# Designing a minibinder against a 2'-5' RNA ligase

The target is the 2'-5' RNA ligase from Algoriphagus.

Target sequence: MKDLQKYFLAIVPPQPFFDQVESLKEMIRQDFGSKYALKSPAHVTLKMPFSFSLKNEEKLKNKLEMFLANQKQFEIRIHHVDSFGKRVIFLKVEAPESLPHLQMDLKMYCQRELHLMPELSDRNYYPHMTVAFKDLKPSSFDGVFSLVREQKLNFRFSVEEVSLLKKVEGRWLKNHDFILLK

Starting binder sequence: QKKSSATQAKKARIKAKLRKKYEKTQKKLRKLYNKFAKNPKSKKKVAFVAFLMNELRMDFEDSQEEVEKL

A model of the two together, with the target as the first chain:
């Protein structure tokens, strides 16, 4: 069993929004063959993927619990399609300053207490929910973008927890949930 | 023995070639990142280049693992 595992931290939307996004990603796979976004559950990233020792997984969770249990819940809205060039199609996140503040504080905590250096996306936080990327063909971009836009997804929910996702056999699975402060 | 040693040498050569390609592409992306980071109105472009750099890194790490399984 290899020692280093891969993890990331994210907001996973509650039902019914979770299933609505999962169904959209499945429609994209069925209609266009773009399936890479199905390797993770629907999410908004808070901390980019990092490697950590499996032997210290409980220490990782305990340190994250110490930080996250003191973070106040907040509301976010996810409701417009956008893209990074023609490479990534995503849903935009509208959030109070609580979200970028949480992300900044989490980044600093992970560096200080877990010795995890920030990734460039951690330093240039742009919250989004990806629905297609990596295997999104240029010829499919317009079709996928229109499909996503036509769904008119409009989610508003309280972020009550942050999830630790773990890479298991090429897929990201929820490993632990940290409950935020009411 | 001989198979095991030759296999490890081949894996090392493939991994090194992939690393050179990765580093060359990352260097090009870093230049784009620096270009866009100068302009505060380029936040989305900076985020895009940062996304590309991280995806390239994860792909590289996966490719290193894939070669190890050969």
């Amino acid at each position: 069993m290899k020692d280093l595992q891969k993890y990331f931290l994210a907001i996973v939307p509650p039902q019914p929004f979770f299933d609505q996004v999962e169904s959209l990603k499945e429609m994209i796979r069925q209609d266009f063959g773009s399936k890479y976004a199905l390797k993770s559950p629907a999410h908004v990233t808070l901390k980019m993927p990092f490697s950590f020792s499996l032997k210290n997984e409980e220490k990782l969770k305990n340190k994250l619990e110490m930080f996250l249990a003191n973070q106040k819940q907040f509301e976010i809205r996810i409701h417009h399609v956008d893209s990074f060039g023609k490479r990534v199609i995503f849903l935009k996140v509208e959030a109070p300053e609580s979200l970028p503040h949480l992300q900044m504080d989490l980044k600093m905590y992970c560096q200080r207490e877990l010795h995890l250096m920030p990734e460039l996306s951690d330093r240039n936080y742009y919250p989004h929910m990806t629905v297609a990327f990596k295997d999104l063909k240029p010829s499919s971009f317009d079709g996928v973008f229109s499909l996503v836009r036509e769904q008119k997804l409009n989610f508003r929910f309280s972020v009550e927890e942050v999830s630790l996702l773990k890479k298991v056999e090429g897929r990201w699975l929820k490993n632990h949930d940290f409950i935020l402060l009411k | 023995q001989k198979k095991s040693s030759a296999t490890q040498a081949k894996k090392a050569r493939i991994k090194a070639k992939l690393r050179k390609k990765y580093e060359k592409t990352q260097k090009k992306l870093r230049k784009l990142y620096n270009k866009f980071a100068k302009n505060p109105k380029s936040k989305k472009k900076v985020a895009f280049v940062a996304f590309l750099m991280n995806e390239l890194r994860m792909d590289f790490e996966d490719s290193q693992e894939e070669v190890e399984k050969l």

All structures and binding outcomes here are computational predictions, and none has been tested by experiment.

## 1. Positions 55 and 57

The first candidate changes E to P at position 55 and R to E at position 57, which decreases the binder's predicted affinity. Both sit in its second helix, where E55 lay against target F133 and R57 formed a salt bridge with target E119. P55 makes a backbone hydrogen bond to target K134, but E57 loses the bridge, and the whole binder shifts, giving up contacts with target M48 and P49. Charge reversal and proline strain in the helix are both plausible causes. The starting design stays.

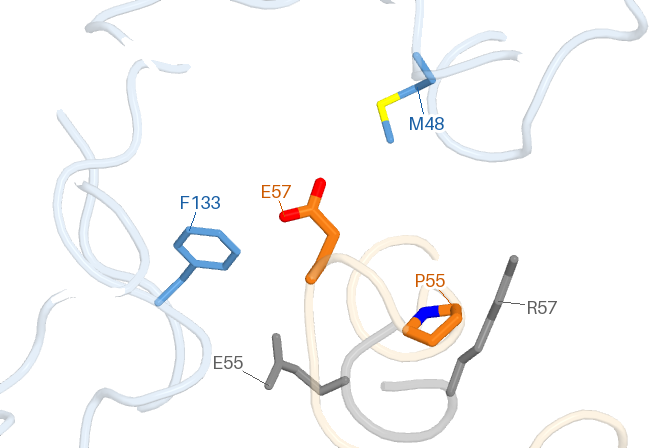
Binder substitutions E to P at position 55 and R to E at position 57 near target M48 and F133, with the old binder laid onto the new pose, old side chains gray, new ones orange and target residues blue. These views use one predicted model apiece and draw its polar contacts as dashes; the discussion ignores those that don't recur across predictions.

## 2. Positions 44 and 57

Substituting K to Q at position 44 and R to W at position 57 renders the modelled binder less sticky. Q44, also in the second helix, keeps the lysine's contacts with target S83, F84 and Y126, but the salt bridge to target D82 becomes a hydrogen bond. W57 finds no lasting partner in place of target E119. Removing positive charges that face acids probably costs binding, and neither substitution is kept.

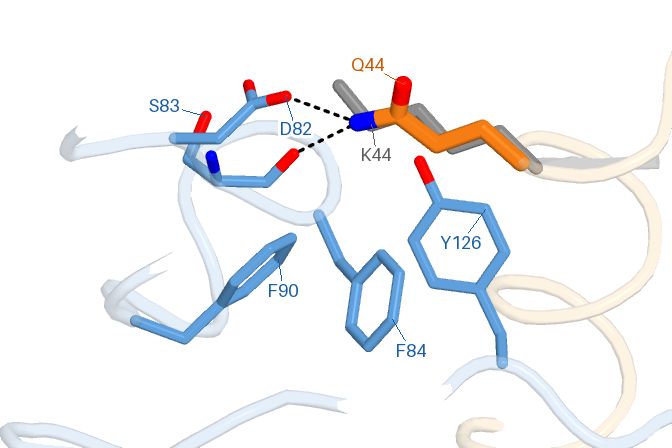
K to Q at binder position 44, with target D82, S83, F84, F90 and Y126.

## 3. Positions 33 and 62

Following Y to K at position 33 and D to F at position 62, predicted affinity decreases. From the binder's first helix, Y33 touched target L120 and hydrogen bonded to target N124, whereas K33 retains only L120. Binder D62 paired with target K6 and K167, which an uncharged phenylalanine cannot do. Either loss could matter, and the starting design remains.

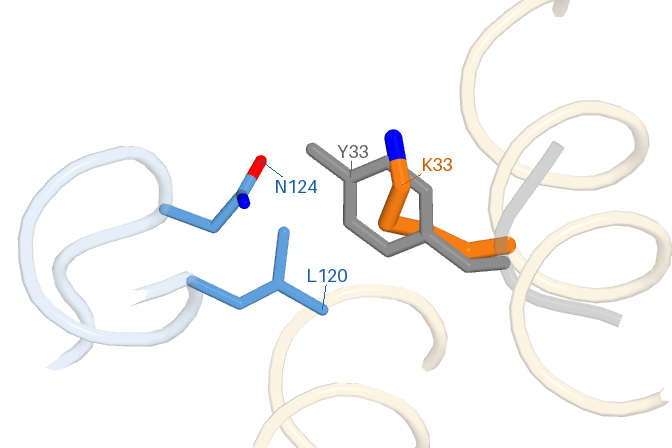
Y to K at binder position 33, with target L120 and N124.

## 4. Position 55

If E to V at position 55 is applied, binding is expected to stay flat. The shorter valine only grazes target F133, where the glutamate rested. That contact appears to contribute little, and the substitution is not carried forward.

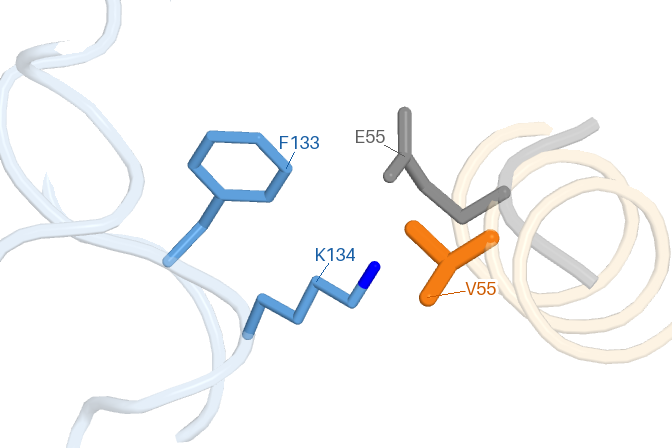
E to V at binder position 55, with target F133 and K134.

## 5. Position 48

F to L at position 48 is predicted to preserve affinity. The phenylalanine, in the binder's second helix, lay across target F84, G85 and R87, and leucine still reaches F84 and R87. An aromatic ring seems unnecessary here, but with no gain the starting design stays.

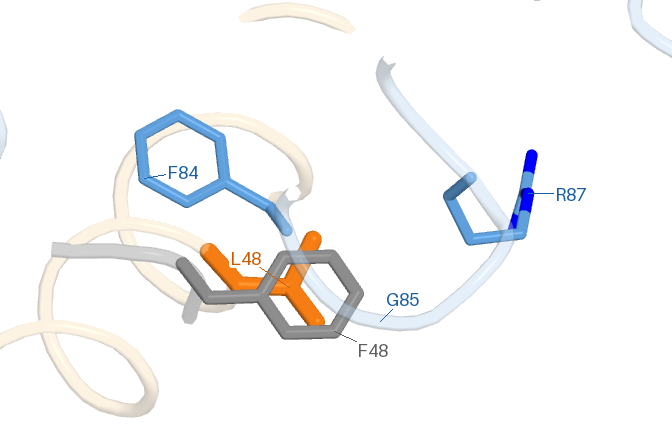
F to L at binder position 48, with target F84, G85 and R87.

## 6. Position 48

F to E at position 48 is computed to be favorable. The glutamate touches only target F84, giving up G85 and R87, while binder L52 now settles against R87. Removing the ring may make room for that contact. A negative charge near the arginine could also help, although E48 forms no salt bridge with it. This candidate becomes the best design so far.

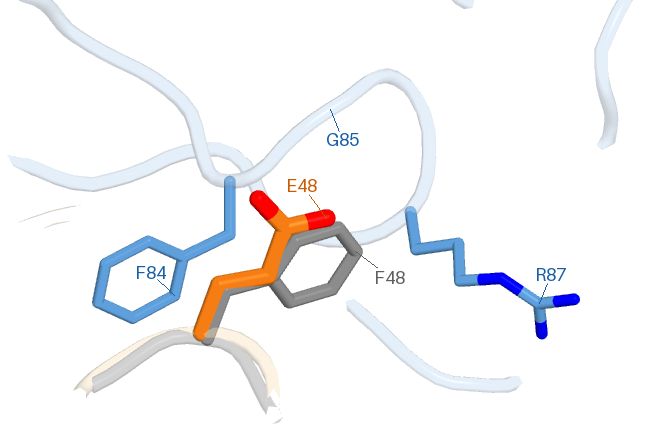
F to E at binder position 48, with target F84, G85 and R87.

## 7. Positions 25 and 50

Together, T to I at position 25 and A to P at position 50 lower predicted affinity. Position 25, in the binder's first helix, stays clear of the target with either residue. P50 adds target S121 and N124 to the alanine's contact with L120, but binder A47 loses target F84 and binder D62 loses target K6. Proline lacks the backbone NH that a helix needs, making it the likelier culprit. Both substitutions are dropped.

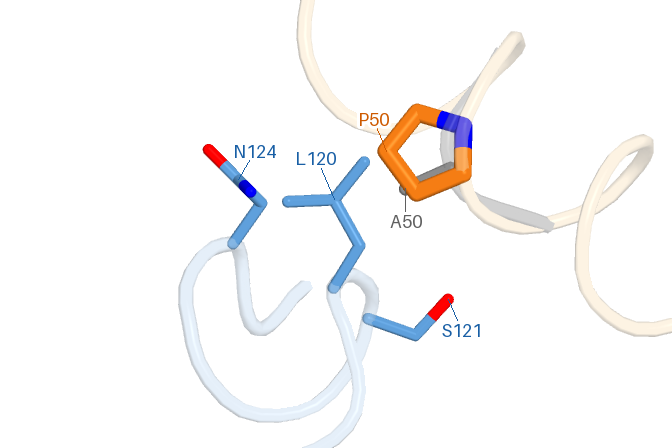
A to P at binder position 50, with target L120, S121 and N124.

## 8. Positions 57 and 65

With R to L at position 57 and E to S at position 65, the binder is modelled as less sticky than the best design so far. The salt bridges from binder R57 to target E119 and from binder E65 to target K2 disappear, and neither replacement holds on to the target. Binder D62 also parts from target K6. Lost charge pairing is the likely explanation, and the candidate is set aside.

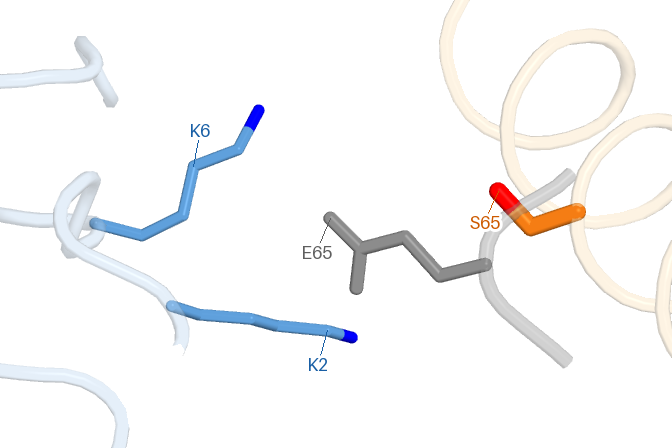
E to S at binder position 65, with target K2 and K6.

## 9. Position 54

After N to E at position 54, computed affinity falls. The glutamate keeps the asparagine's contact with target M48 and adds hydrogen bonds to the target's L120–S121 loop-side stretch. However, it also brings a negative charge close to target E119, and repulsion may outweigh the new bonds. The binder keeps N54.

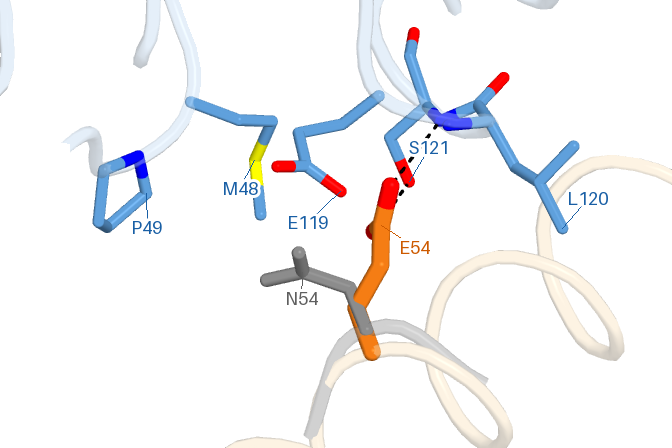
N to E at binder position 54, with target M48, P49, E119, L120 and S121.

## 10. Position 47

Applying A to M at position 47 makes predicted binding drop sharply. The alanine fitted against target F84 and Y126, and methionine touches these and N124 as well. Meanwhile binder Y33 no longer rests on target N124, and binder F51 loses its contact with target F84 and its backbone hydrogen bond to target S121. The long side chain probably wedges a close-fitting patch apart, so A47 stays.

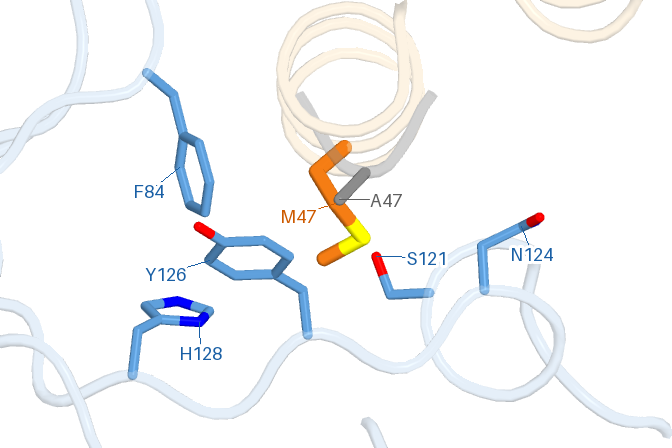
A to M at binder position 47, with target F84, S121, N124, Y126 and H128.

## 11. Position 50

A to K at position 50 is expected to leave affinity about where it is. Lysine trades the alanine's contact with target L120 for one with M48 and a salt bridge to D122. Binder Y33 loses its hold on target N124, and binder F51 its hydrogen bond to target S121. Gains and losses seem to cancel, and the substitution is not kept.

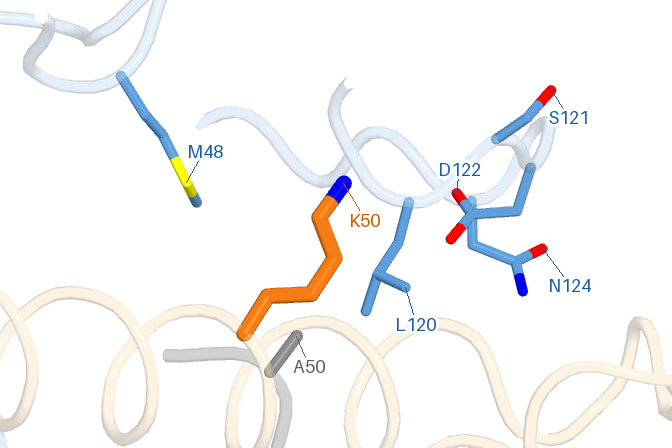
A to K at binder position 50, with target M48, L120, S121, D122 and N124.

## 12. Positions 50 and 52

The pairing of A to T at position 50 and L to H at position 52 is favorable in the prediction. T50 keeps the contact with target L120 and hydrogen bonds to target S121 through both backbone and side chain, while binder F51 gives up its own bond to S121. H52 lies against target R87, as the leucine did. Binder R57 also gains a hydrogen bond to the backbone of target P49.

A small hydroxyl-bearing side chain plausibly suits the serine opposite, and a histidine ring can stack with arginine, but their contributions cannot be separated. Both enter the best design so far, alongside E48.

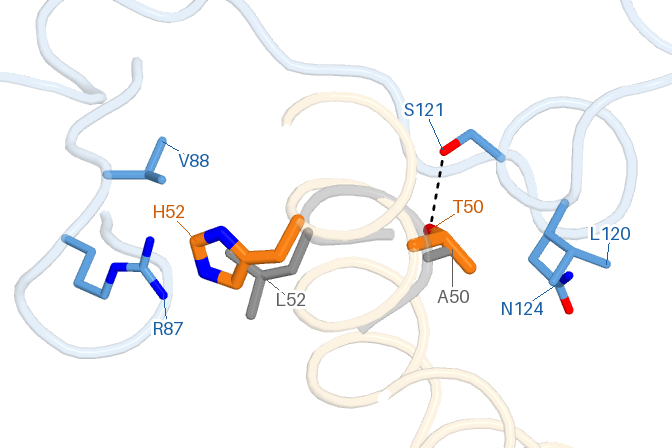
A to T at binder position 50 and L to H at position 52, with target R87, V88, L120, S121 and N124.

## 13. Positions 30 and 66

Changing R to Y at position 30 and E to A at position 66 does not appreciably alter predicted affinity. Either residue at binder position 30, in the first helix, leans on target L120, and neither at position 66 engages the target. Both sites appear tolerant, and the substitutions are not adopted.

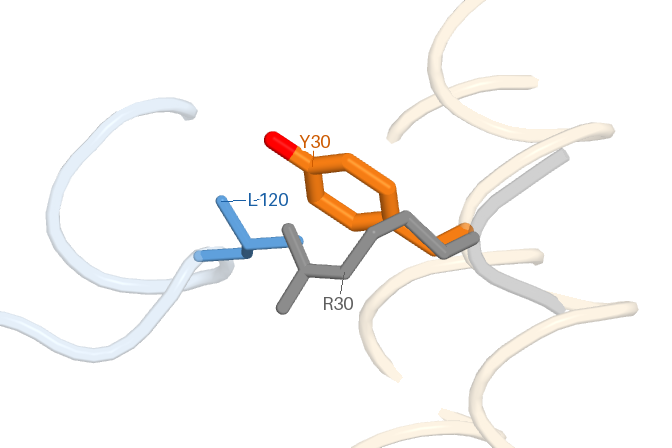
R to Y at binder position 30, with target L120.

## 14. Positions 52 and 59

H to N at position 52 with D to E at position 59 makes the binder less sticky in the model. N52 loses the histidine's contact with target R87, and binder R57 loses its hydrogen bond to target P49. E59 preserves the aspartate's salt bridge with target K134, so suspicion falls mainly on position 52. The binder retains H52 and D59.

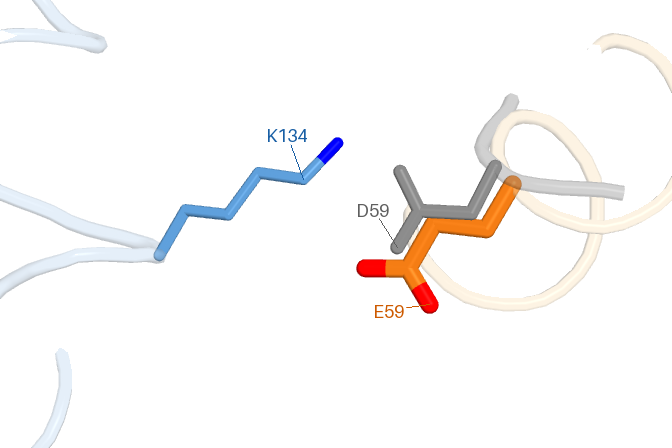
D to E at binder position 59, with target K134.

## 15. Position 47

Following A to G at position 47, predicted affinity is maintained. Glycine only brushes target F84 and Y126, where the alanine made firmer contact. Taken with the methionine result, this suggests that staying small matters more here than filling space. A47 is retained.

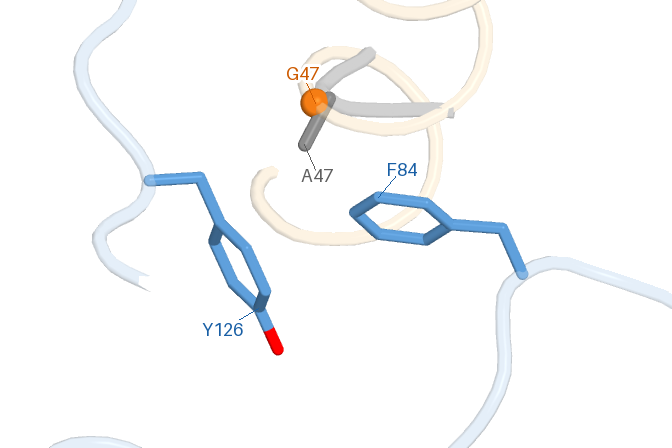
A to G at binder position 47, with target F84 and Y126.

## 16. Positions 44 and 48

If K to R at position 44 and E to Y at position 48 are applied, binding is expected to go down. R44 keeps the links to target D82, S83 and F84, but loses Y126 and approaches the like charge of target K92. Y48 spreads over target F84, G85 and R87, as the original phenylalanine did, and binder H52 loses R87. Repulsion, crowding by the ring, or both may be responsible. Neither substitution is kept.

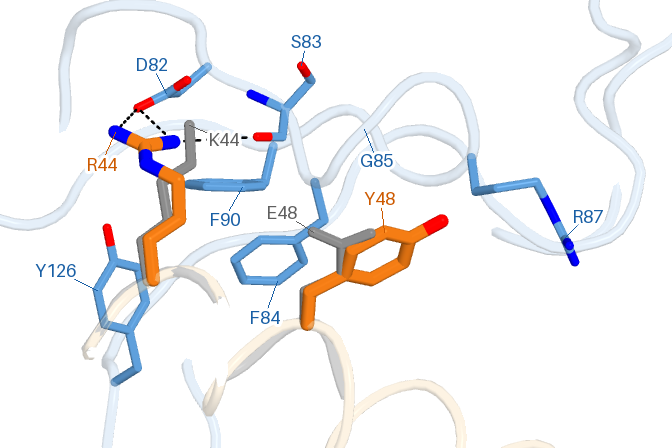
K to R at binder position 44 and E to Y at position 48, with target D82, S83, F84, G85, R87, F90 and Y126.

## 17. Positions 48 and 56

E to G at position 48 with L to A at position 56 is predicted to preserve affinity. G48 has only a faint contact with target F84, and binder position 56 stays off the interface with either residue. This suggests that the benefit of E48 owes more to removing the ring than to adding a charge. The best design so far is unchanged.

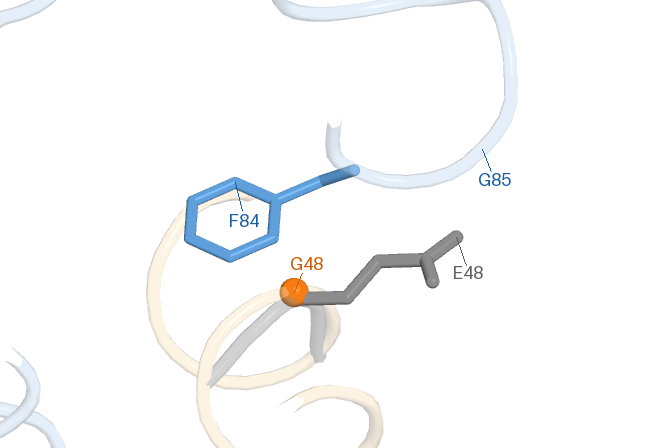
E to G at binder position 48, with target F84 and G85.

## 18. Positions 47 and 48

A to S at position 47 with E to H at position 48 is computed to be unfavorable. S47 keeps target F84 and Y126 and adds a hydrogen bond to the backbone of N124, while H48 touches F84 as the glutamate did. Elsewhere, binder T50 loses its backbone hydrogen bond to target S121, and binder R57 fits less closely against target E119. These modest changes do not clearly explain the result, and the candidate is dropped.

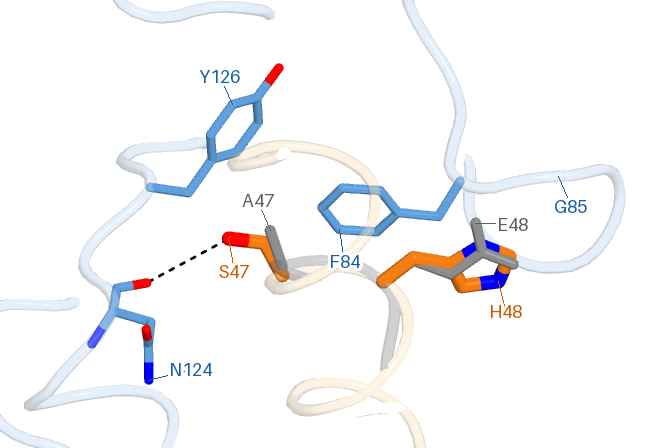
A to S at binder position 47 and E to H at position 48, with target F84, G85, N124 and Y126.

## What this target asks of a binder

The best design overall is candidate 12, which carries F to E at position 48, A to T at position 50 and L to H at position 52. Its interface is confidently modelled, and it is predicted to bind better than the starting design.

Final binder sequence: QKKSSATQAKKARIKAKLRKKYEKTQKKLRKLYNKFAKNPKSKKKVAEVTFHMNELRMDFEDSQEEVEKL

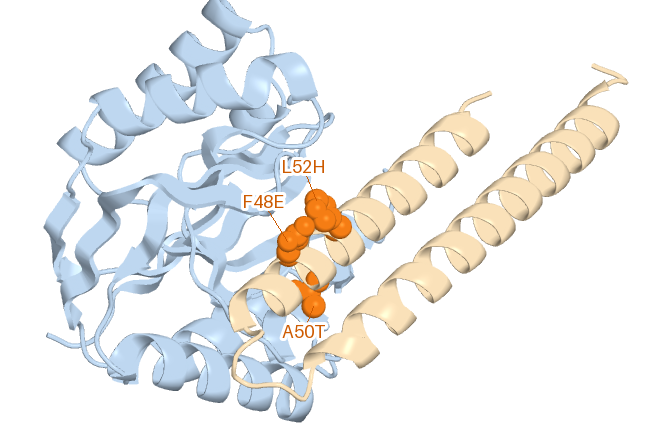
The whole final complex, with the target pale blue, the binder pale orange and side chains that differ from the start as orange spheres.

The binder's second helix carries most of the interface, helped by Y33 from the first helix at target L120 and N124. In the middle, the predictions favor alanine or glycine at binder position 47, facing target F84 and Y126, and glutamate or glycine at 48. They also favor the combination of T50, bonding to target S121, and H52, against target R87. Binder F51 and M53 supply hydrophobic contacts, though neither was varied.

Around this center, the predictions favor complementary charges: binder K44 with target D82, R57 with E119, D59 with K134, and the binder acids at 61, 62 and 65 with target K2, K6 and K167. This evidence comes from paired substitutions and the modelled contacts, so the worth of each bridge is uncertain.

The predictions argue most strongly against bulk at binder position 47, and also against an acid at 54 near target E119. Rings at 48 and prolines within the second helix look unhelpful too. Several candidates add contacts and still lose predicted affinity, so a side chain is best judged by its charge and by its effect on its neighbors as well as by what it touches.